Target, phosphopantetheine adenylyltransferase from Acidimicrobiia: MVKVLYPGSFDPVHNGHMEVCATTSRLFDRVVVAVMRNPQKSNPFFTDDERFEMLTEACAHLTNVEVVQFGELVVDLADRLDVDFIVKGLRGAADFESELQMAQMNRSVSGVETLFLPSNAENAFIASKYIRDITRFGTDCSHLVPEAVALRLREKMPK

Starting antibody Fv: VH: QVQLQESGPGLVKPSQTLSLSCTVSGGSDPFSGYYWSWIRQYPGKGLEWIGYIYNPRLTVYNPSLKSRITISQHTSENQFSLKLNSVTVADTAVYYCARKSTETPFFSGLDIWGQGTMVTVSS VL: QSVLTQPPSASGSPGQSVTISCTGTSSDGGDKNFFSWYQHHPGKAPKLIISENSKRASGVPDRFSGSKSGNTASLTVSGLQAEDEAEYYCSSPAEKNVWVFGGGTKLTVL

In silico complex, binder last:
Amino acid sequence: MVKVLYPGSFDPVHNGHMEVCATTSRLFDRVVVAVMRNPQKSNPFFTDDERFEMLTEACAHLTNVEVVQFGELVVDLADRLDVDFIVKGLRGAADFESELQMAQMNRSVSGVETLFLPSNAENAFIASKYIRDITRFGTDCSHLVPEAVALRLREKMPK
Amino acid sequence: QVQLQESGPGLVKPSQTLSLSCTVSGGSDPFSGYYWSWIRQYPGKGLEWIGYIYNPRLTVYNPSLKSRITISQHTSENQFSLKLNSVTVADTAVYYCARKSTETPFFSGLDIWGQGTMVTVSS
Amino acid sequence: QSVLTQPPSASGSPGQSVTISCTGTSSDGGDKNFFSWYQHHPGKAPKLIISENSKRASGVPDRFSGSKSGNTASLTVSGLQAEDEAEYYCSSPAEKNVWVFGGGTKLTVL
């Protein structure tokens, strides 16, 4: 029985994240997708509750996937949930360098190992920051996200 | 120190709607960040899970009851509620409310329960 | 009938150990590796005692222990005391995040 942790801010969850969720669901026995609570007390685009709801709805079809919230270090969460690995998606070389540094730090502090899953080319360009920016300027990007997210993005659109 | 208390009518007539409330008190935890559940126990028999709510948009209901259930959250009053439509004698039970943290996986169990309230459906 | 099967009763003398079983079918929750146990004294709130097969809830004495082998969960109460007389329910998530409870076991002490 192999249980893995897929942590992130998911602000919002998009099709690139869903690709990682689906692949992880196929490869491992149990997957915990963990939504980070407001990491900066700033005014986030979606609230903690909204991000959790959208991710839960988006993952509902994946029977071995559970969604949780957390407000602690990822390594402490990994220990509390007794997971075997952390899983992260990679979109490109810049992601790899920063994620490698984080994975090395996590191993050093707690011993937990990280597995990386590369994105398919068709989803590698998708980033939550750009989805937020495009929506703020009133342009539709609903084809890049799950339906649950698309509905909530329309609520954020300028009139 | 968090406590849950069910309230509602003890007697409901067949075909009417059963309405129950659960009041959350005694803690400093935010009302958000938890699943809020309803469970019932038939006289002399086992427990049946009814459904849960997390924030107004996320509800999950027992499929056998889904068409008759509404669970609602009233955050400003530290309450959540159950409505069960078109009741029959078969809905006679002790009704419990319960809580589960979103910081643990769904399968970790319901950590805090109310003491229950008896509801009898009879004409 | 419940997807989770428990014996309707169990008994033991003070100081002894009693084990209560909970057996699921192939469709017993979709999440067949995780069981929880509840203790219920009549007229009181049910209490979570074991989560995730073997993890004791806060404040639960060491004499309560849980285990799982295949599709069968076991709750063991050692050093039986009079206050352990209660109903005990197992639970597991069903497919689509639905909770399923066993039919319950009435534990009688002496």

The site spans helices bearing Asp49, Phe52, Glu53, Thr56, Arg80, Leu81 and Glu155, and strands bearing Arg30, Glu66 and Gln69, so hydrophobic side chains lie among charges of both signs. The starting Fv meets it mainly through its VH loops. Binder residues are marked VH or VL and numbered sequentially along each chain; all others belong to the target.

Every structure and outcome here comes from computed predictions, not measurement. Each mutant is made from, and compared with, the working design, meaning the best so far.

## Mutant 1: VH N55E

VH Asn55, in CDR-H2, hydrogen-bonds to Glu53 and rests against it. Modelling places N55E far below the starting design.

No reliable pose emerges. The swap probably replaces a hydrogen-bond donor with a negative charge facing Glu53, with Asp49 also nearby.

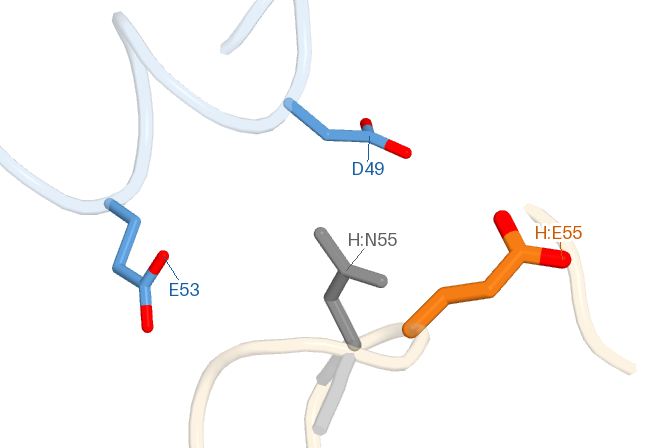
VH N55E near Asp49 and Glu53, with the old side chain gray, the new one orange and target residues blue. In every panel, a dashed line is a polar contact in that particular model; a bond that most other predictions lack is treated as absent in the text.

## Mutant 2: VH T102L

VH Thr102, in CDR-H3, lies against Phe52 and shares a backbone hydrogen bond with Gln69. T102L makes predicted binding much worse.

The leucine keeps both contacts and adds packing against Gln69. However, VH packing on Glu53, Thr56 and Leu81 is lost, and VH Glu103 approaches the like-charged Glu72. The larger side chain may push neighbouring residues out of place.

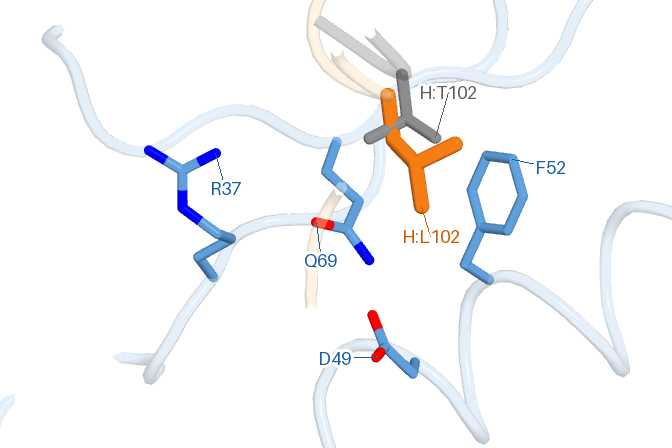
VH T102L with Arg37, Asp49, Phe52 and Gln69.

## Mutant 3: VH E103Q

VH Glu103 packs and forms a salt bridge with Arg37, and makes a backbone hydrogen bond to Arg80. The E103Q mutant is predicted to bind about as well as the working design, and is not kept.

Only the Arg80 bond remains. The salt bridge apparently brings little net benefit, perhaps because the acidic Glu72 is also within reach.

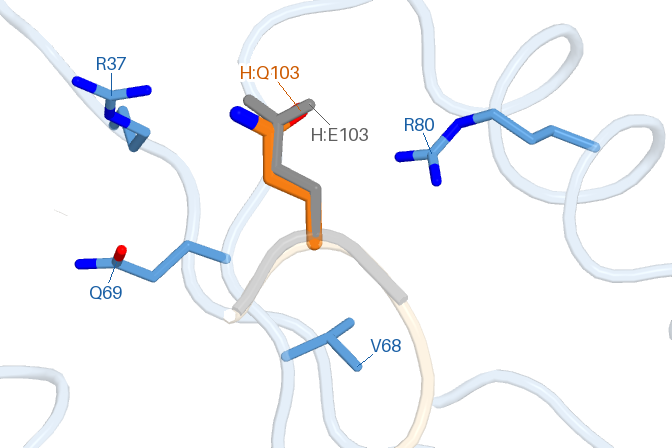
VH E103Q with Arg37, Val68, Gln69 and Arg80.

## Mutant 4: VH Y54D, N55D, F106L, F107L

VH Tyr54 hydrogen-bonds to Asp49 and Gln69 and lies against Asp49 and Phe52, while VH Asn55 engages Glu53. VH Phe106 makes a backbone hydrogen bond to Glu66, which VH Phe107 also touches. With all four swaps, expected binding is far weaker.

The model finds no dependable pose. Two new carboxylates facing Asp49 and Glu53 are a plausible cause, though the leucines may contribute.

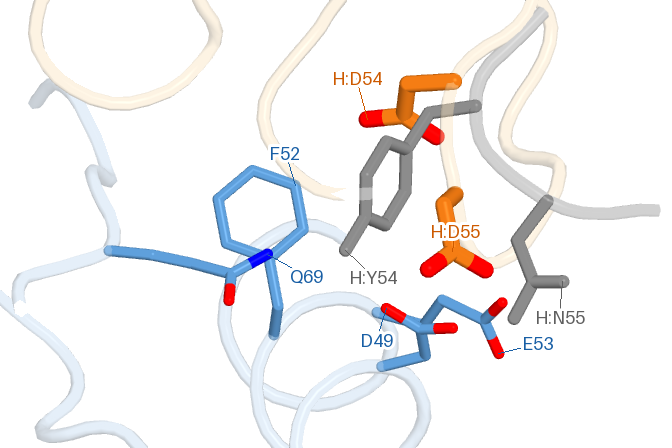
VH Y54D and N55D, laid onto the earlier pose, with Asp49, Phe52, Glu53 and Gln69.

## Mutant 5: VL N33W

VL Asn33, in CDR-L1, has no consistent target contact. The prediction puts N33W below the working design.

The tryptophan finds no lasting partner either, and VH Asn55 stops packing against Glu53. The contacts offer no clear explanation.

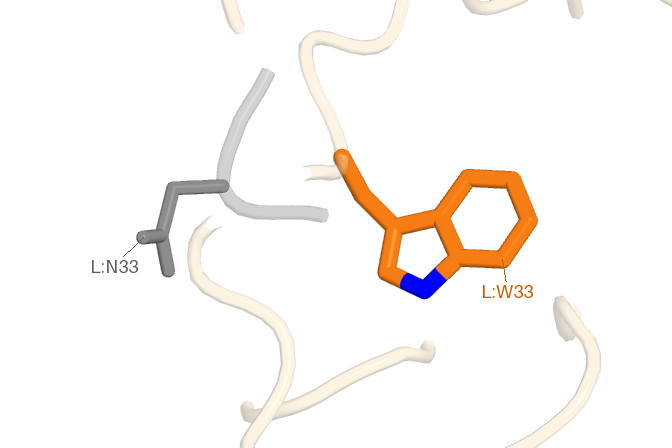
VL N33W, with the old binder laid onto the new pose and no target residue near enough to draw.

## Mutant 6: VH E103R

This swap reverses the charge of VH Glu103, which pairs with Arg37 and bonds through the backbone to Arg80. E103R greatly improves predicted binding and becomes the working design.

The arginine forms a salt bridge with Glu72, keeps the backbone bond, and packs against Arg80 despite their like charges. VH Leu58 also gains contact with Phe52. Since neutral glutamine makes no difference, the gain probably comes from arginine's positive charge and reach, beyond simply removing the acid.

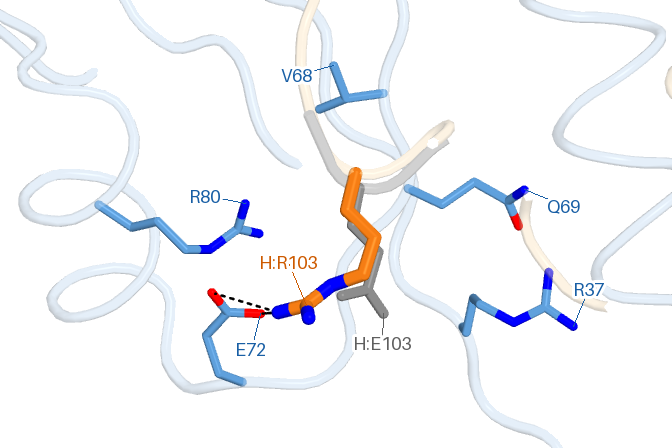
VH E103R with Arg37, Glu72 and Arg80.

## Mutant 7: VH F106G

VH Phe106 contributes a backbone hydrogen bond to Glu66. The F106G mutant is expected to bind worse than the working design.

Glycine preserves that bond, VH Lys100 gains a salt bridge with Glu66, and VH Phe107 reaches Arg30 and Val65. However, packing is lost between VH Arg57 and Glu53, VH Leu58 and Phe52, and VH Pro105 and Glu66. A more flexible loop may settle differently, at a net cost.

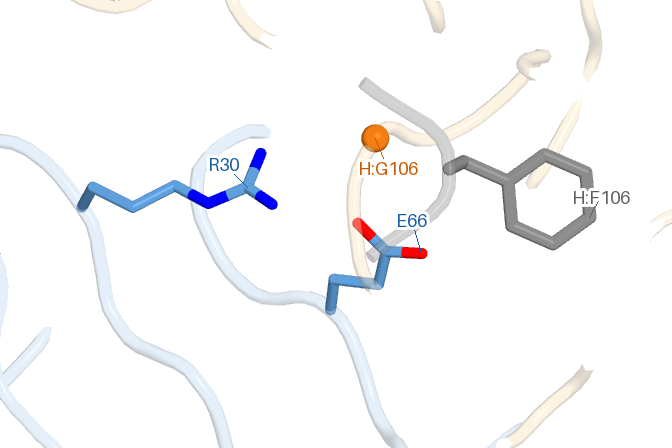
VH F106G with Arg30 and Glu66.

## Mutant 8: VH P105R, F107R; VL D31M, E95D

VH Pro105 sits against Glu66 and Val68, and VH Phe107 against Glu66. VL Asp31 grazes Met1, and VL Glu95 has no stable partner. With these swaps, computed binding is much weaker.

The Fv shifts. VH Arg105 makes only a backbone bond to Glu66, VH Arg107 nears the like-charged Lys3, VL Met31 touches Arg30, and VL Asp95 stays unengaged. VH Tyr35 leaves Phe52, and VH Tyr54 trades Asp49 for Glu53 and Thr56. The two arginines may suit this partly hydrophobic surface poorly, but neither is tested alone.

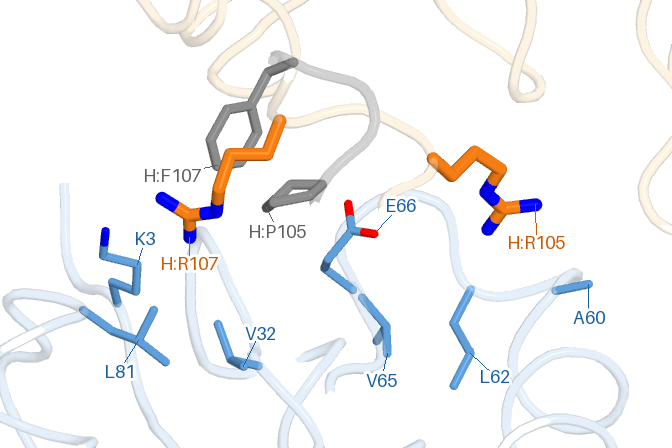
VH P105R and F107R, with the old binder laid onto the new pose, near Lys3, Val32, Glu66 and Leu81.

## Mutant 9: VH S32D, T104I, F106G; VL E95K

VH Ser32 only brushes Arg37, as VH Thr104 does Val68 and Arg80. VH Phe106 has its backbone bond to Glu66, and VL Glu95 holds no steady contact. Modelling places this combination above the working design, and all four swaps are carried forward.

VL Lys95 now lies against His61 and Thr63. VH Asp32 has no regular partner, VH Ile104 makes only glancing contacts, and VH Gly106 keeps the backbone bond. VH Lys100 pairs with Glu66, VH Pro105 moves from Glu66 to Val32, and VH Arg103 nears Arg37. The new light-chain contact may help, but no swap can take sole credit. Since F106G alone is unfavorable, its companions either outweigh it or change its effect.

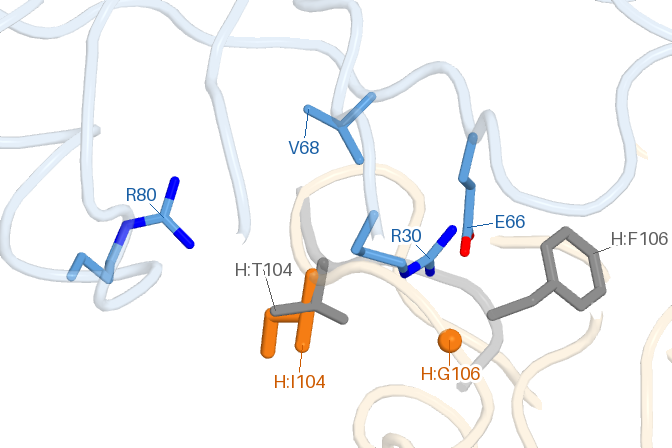
VH T104I and F106G with Arg30, Glu66, Val68 and Arg80.

## Mutant 10: VH K100M; VL K32N, N33S, K96Y

VH Lys100 forms a salt bridge with Glu66. VL Lys32 hydrogen-bonds to the backbone of Ser25 and Arg26 and touches Asn64. VL Asn33 now bonds to Thr63, and VL Lys96 backbone to backbone with Ala60. These swaps make predicted binding much worse.

No convincing pose results. Methionine cannot form the salt bridge, and the shorter CDR-L1 side chains may fall short of their partners.

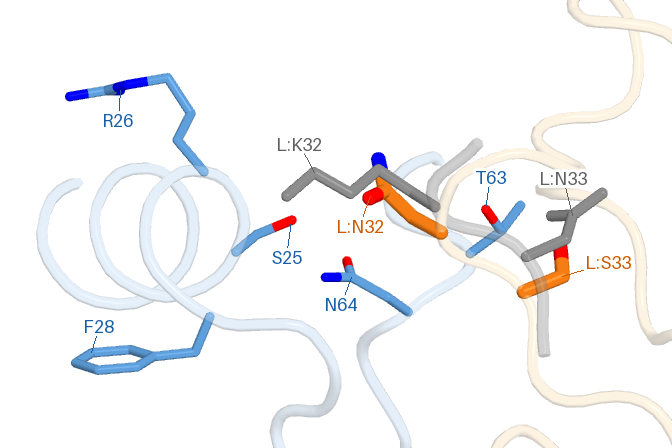
VL K32N and N33S, laid onto the earlier pose, with Ser25, Arg26, Thr63 and Asn64.

## Mutant 11: VH P105T; VL G29R, E52G, P93H

VH Pro105 nestles against Val32, Val68 and Leu81. VL Glu52 forms salt bridges with Lys3 and Arg30, while VL Gly29 and VL Pro93 skim Thr63. The mutant is predicted to bind far worse.

Its placement is uncertain. Losing the acid between two basic residues and putting a polar group on a hydrophobic patch are both likely costs.

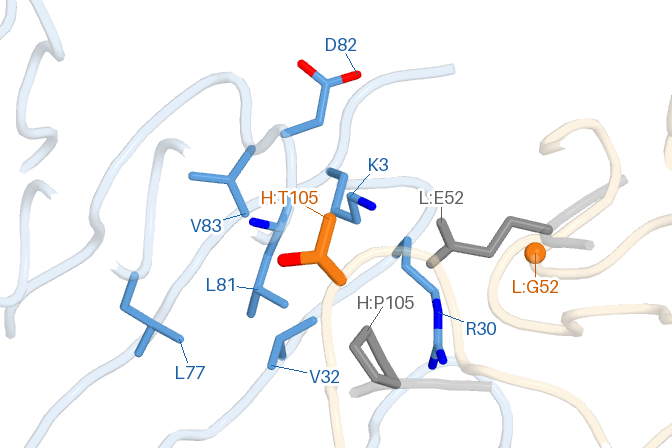
VH P105T and VL E52G, laid onto the earlier pose, with Lys3, Arg30, Val32 and Leu81.

## Mutant 12: VH Y54V, R57S, P105R; VL N33D

VH Tyr54 engages Asp49, Phe52 and Gln69, and VH Arg57 pairs with Glu155 while lying against Arg152. VH Pro105 covers the hydrophobic patch, and VL Asn33 bonds to Thr63. With these four replaced, expected binding is far weaker.

The model cannot settle on a pose. Valine lacks the tyrosine's hydroxyl, serine cannot form a salt bridge, and arginine brings charge to a nonpolar surface. Any of these could matter.

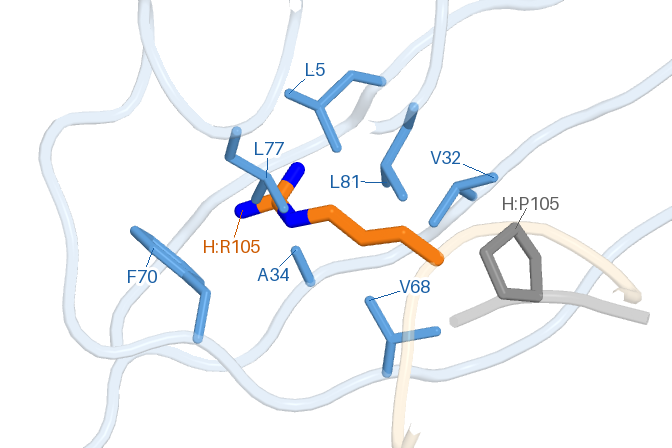
VH P105R, laid onto the earlier pose, with Val32, Val68, Phe70 and Leu81.

## Mutant 13: VH Y35I, K100R; VL K32H, A94S

VH Tyr35 rests on Phe52, and VH Lys100 pairs with Glu66. VL Lys32 bonds to the backbone of Ser25 and Arg26, and VL Ala94 grazes Thr63. The prediction puts this set far below the working design.

There is no trustworthy pose to inspect. K100R preserves the charge, so suspicion falls on its different shape, the lost ring at VH 35, or histidine's shorter reach.

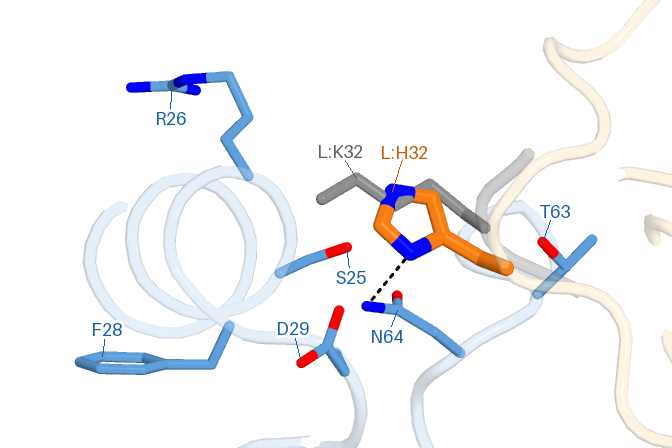
VL K32H with Ser25, Arg26, Thr63 and Asn64.

## Mutant 14: VH Y35F, L58Y; VL G29F, K95R

VH Tyr35 contacts Phe52, and VH Leu58 spans Phe52, Glu53 and Thr56. VL Gly29 brushes Thr63, and VL Lys95 lies against His61 and Thr63. Together the swaps sharply weaken computed binding.

VH Phe35 retains Phe52, but VH Tyr58 trades it for Glu57. VL Phe29 finds no steady partner, and VL Arg95 swaps its packing for a hydrogen bond to the His61 backbone. CDR-H3 loses hydrogen bonds to Gln69 and Arg80 and packing on Val32, suggesting that added bulk disturbs the wider fit.

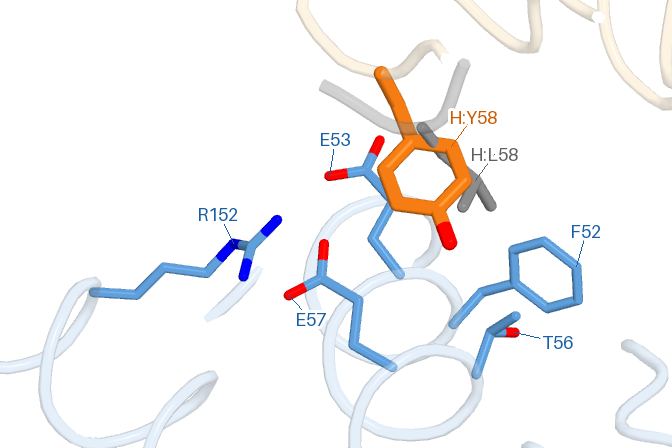
VH L58Y with Phe52, Glu53, Thr56 and Glu57.

## Mutant 15: VH N55S

VH Asn55 packs against Glu53 and hydrogen-bonds to it. The N55S mutant is predicted to bind about as well as the working design, which stays unchanged.

Serine keeps the hydrogen bond, and VH Tyr54 picks up packing on Glu53. CDR-H3 gains some packing but loses backbone bonds to Arg80 and Glu66. Set beside N55E, this suggests that a small neutral donor suffices here.

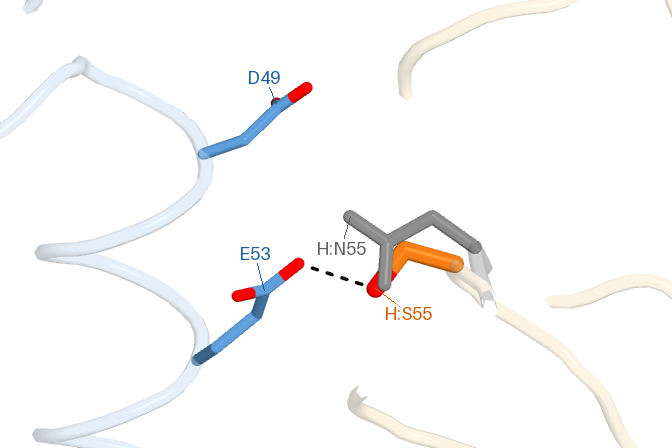
VH N55S with Asp49 and Glu53.

## Mutant 16: VH P105V; VL G29Y, N53D, K95L

VH Pro105 contacts Val32, Val68 and Leu81. VL Gly29 and VL Asn53 skim Thr63 and Met1 respectively, and VL Lys95 lies against His61 and Thr63. With these swaps, modelled binding is much weaker.

VH Val105 retains only Leu81, and VH Phe107 gains a backbone bond to Glu66. VL Tyr29 and VL Asp53 make no lasting contacts, while VL Leu95 keeps both of the lysine's. Proline's shape may matter beyond its hydrophobicity, though the other swaps cloud that inference.

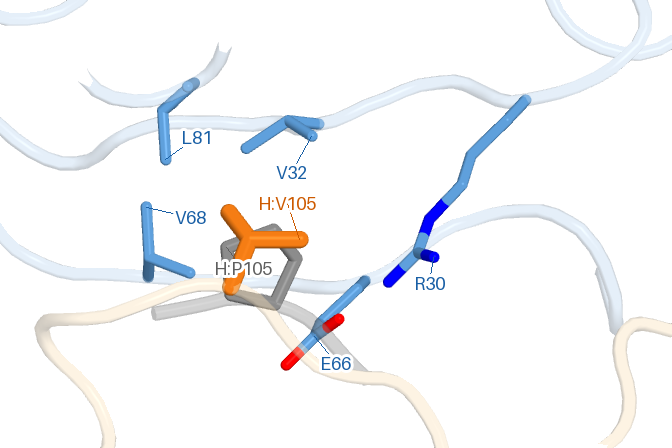
VH P105V with Val32, Val68 and Leu81.

## The resulting design

The best design is mutant 9, carrying VH S32D, E103R, T104I and F106G with VL E95K. It has a confidently modelled interface and is predicted to bind far better than the starting Fv.

Final sequence: VH: QVQLQESGPGLVKPSQTLSLSCTVSGGSDPFDGYYWSWIRQYPGKGLEWIGYIYNPRLTVYNPSLKSRITISQHTSENQFSLKLNSVTVADTAVYYCARKSTRIPGFSGLDIWGQGTMVTVSS VL: QSVLTQPPSASGSPGQSVTISCTGTSSDGGDKNFFSWYQHHPGKAPKLIISENSKRASGVPDRFSGSKSGNTASLTVSGLQAEDEAEYYCSSPAKKNVWVFGGGTKLTVL

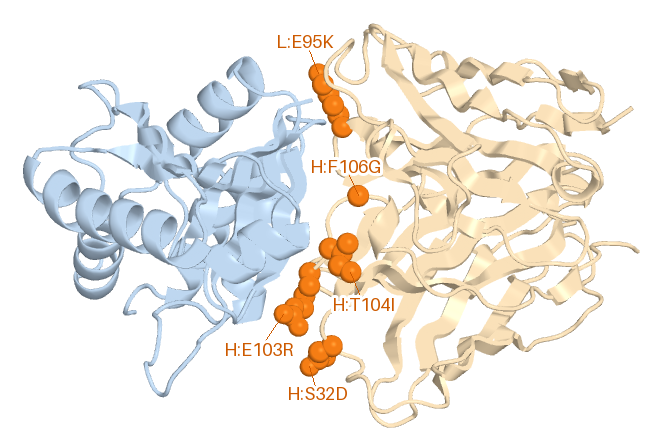
The final complex, with the target pale blue, the binder pale orange and side chains that differ from the start as orange spheres.

## What the predictions favor

The clearest single preference is arginine at VH 103, although the Glu72 salt bridge seen on its introduction is not among the final contacts. The predictions also favor a small neutral donor, asparagine or serine, at VH 55, and threonine over leucine at VH 102.

Other preferences rest on modelled contacts and combined swaps. Phe52 is covered by VH Tyr35, VH Tyr54 and VH Leu58, with the VH 54 hydroxyl suited to Asp49 and Gln69. VH Pro105 fits the patch of Val32, Val68 and Leu81. Complementary charges join VH Arg57 to Glu155, VH Lys100 to Glu66, and VL Glu52 to Lys3 and Arg30. VL Lys32 and VL Asn33 supply hydrogen bonds, and VL Lys95 adds packing.

The predictions disfavor acids facing Asp49 and Glu53, extra bulk at VH 102 or VL 33, and glycine at VH 106 without accompanying changes. Every combination that replaces VH Pro105, VH Lys100 or VL Gly29 also fares far worse, so those are best left alone until tested singly.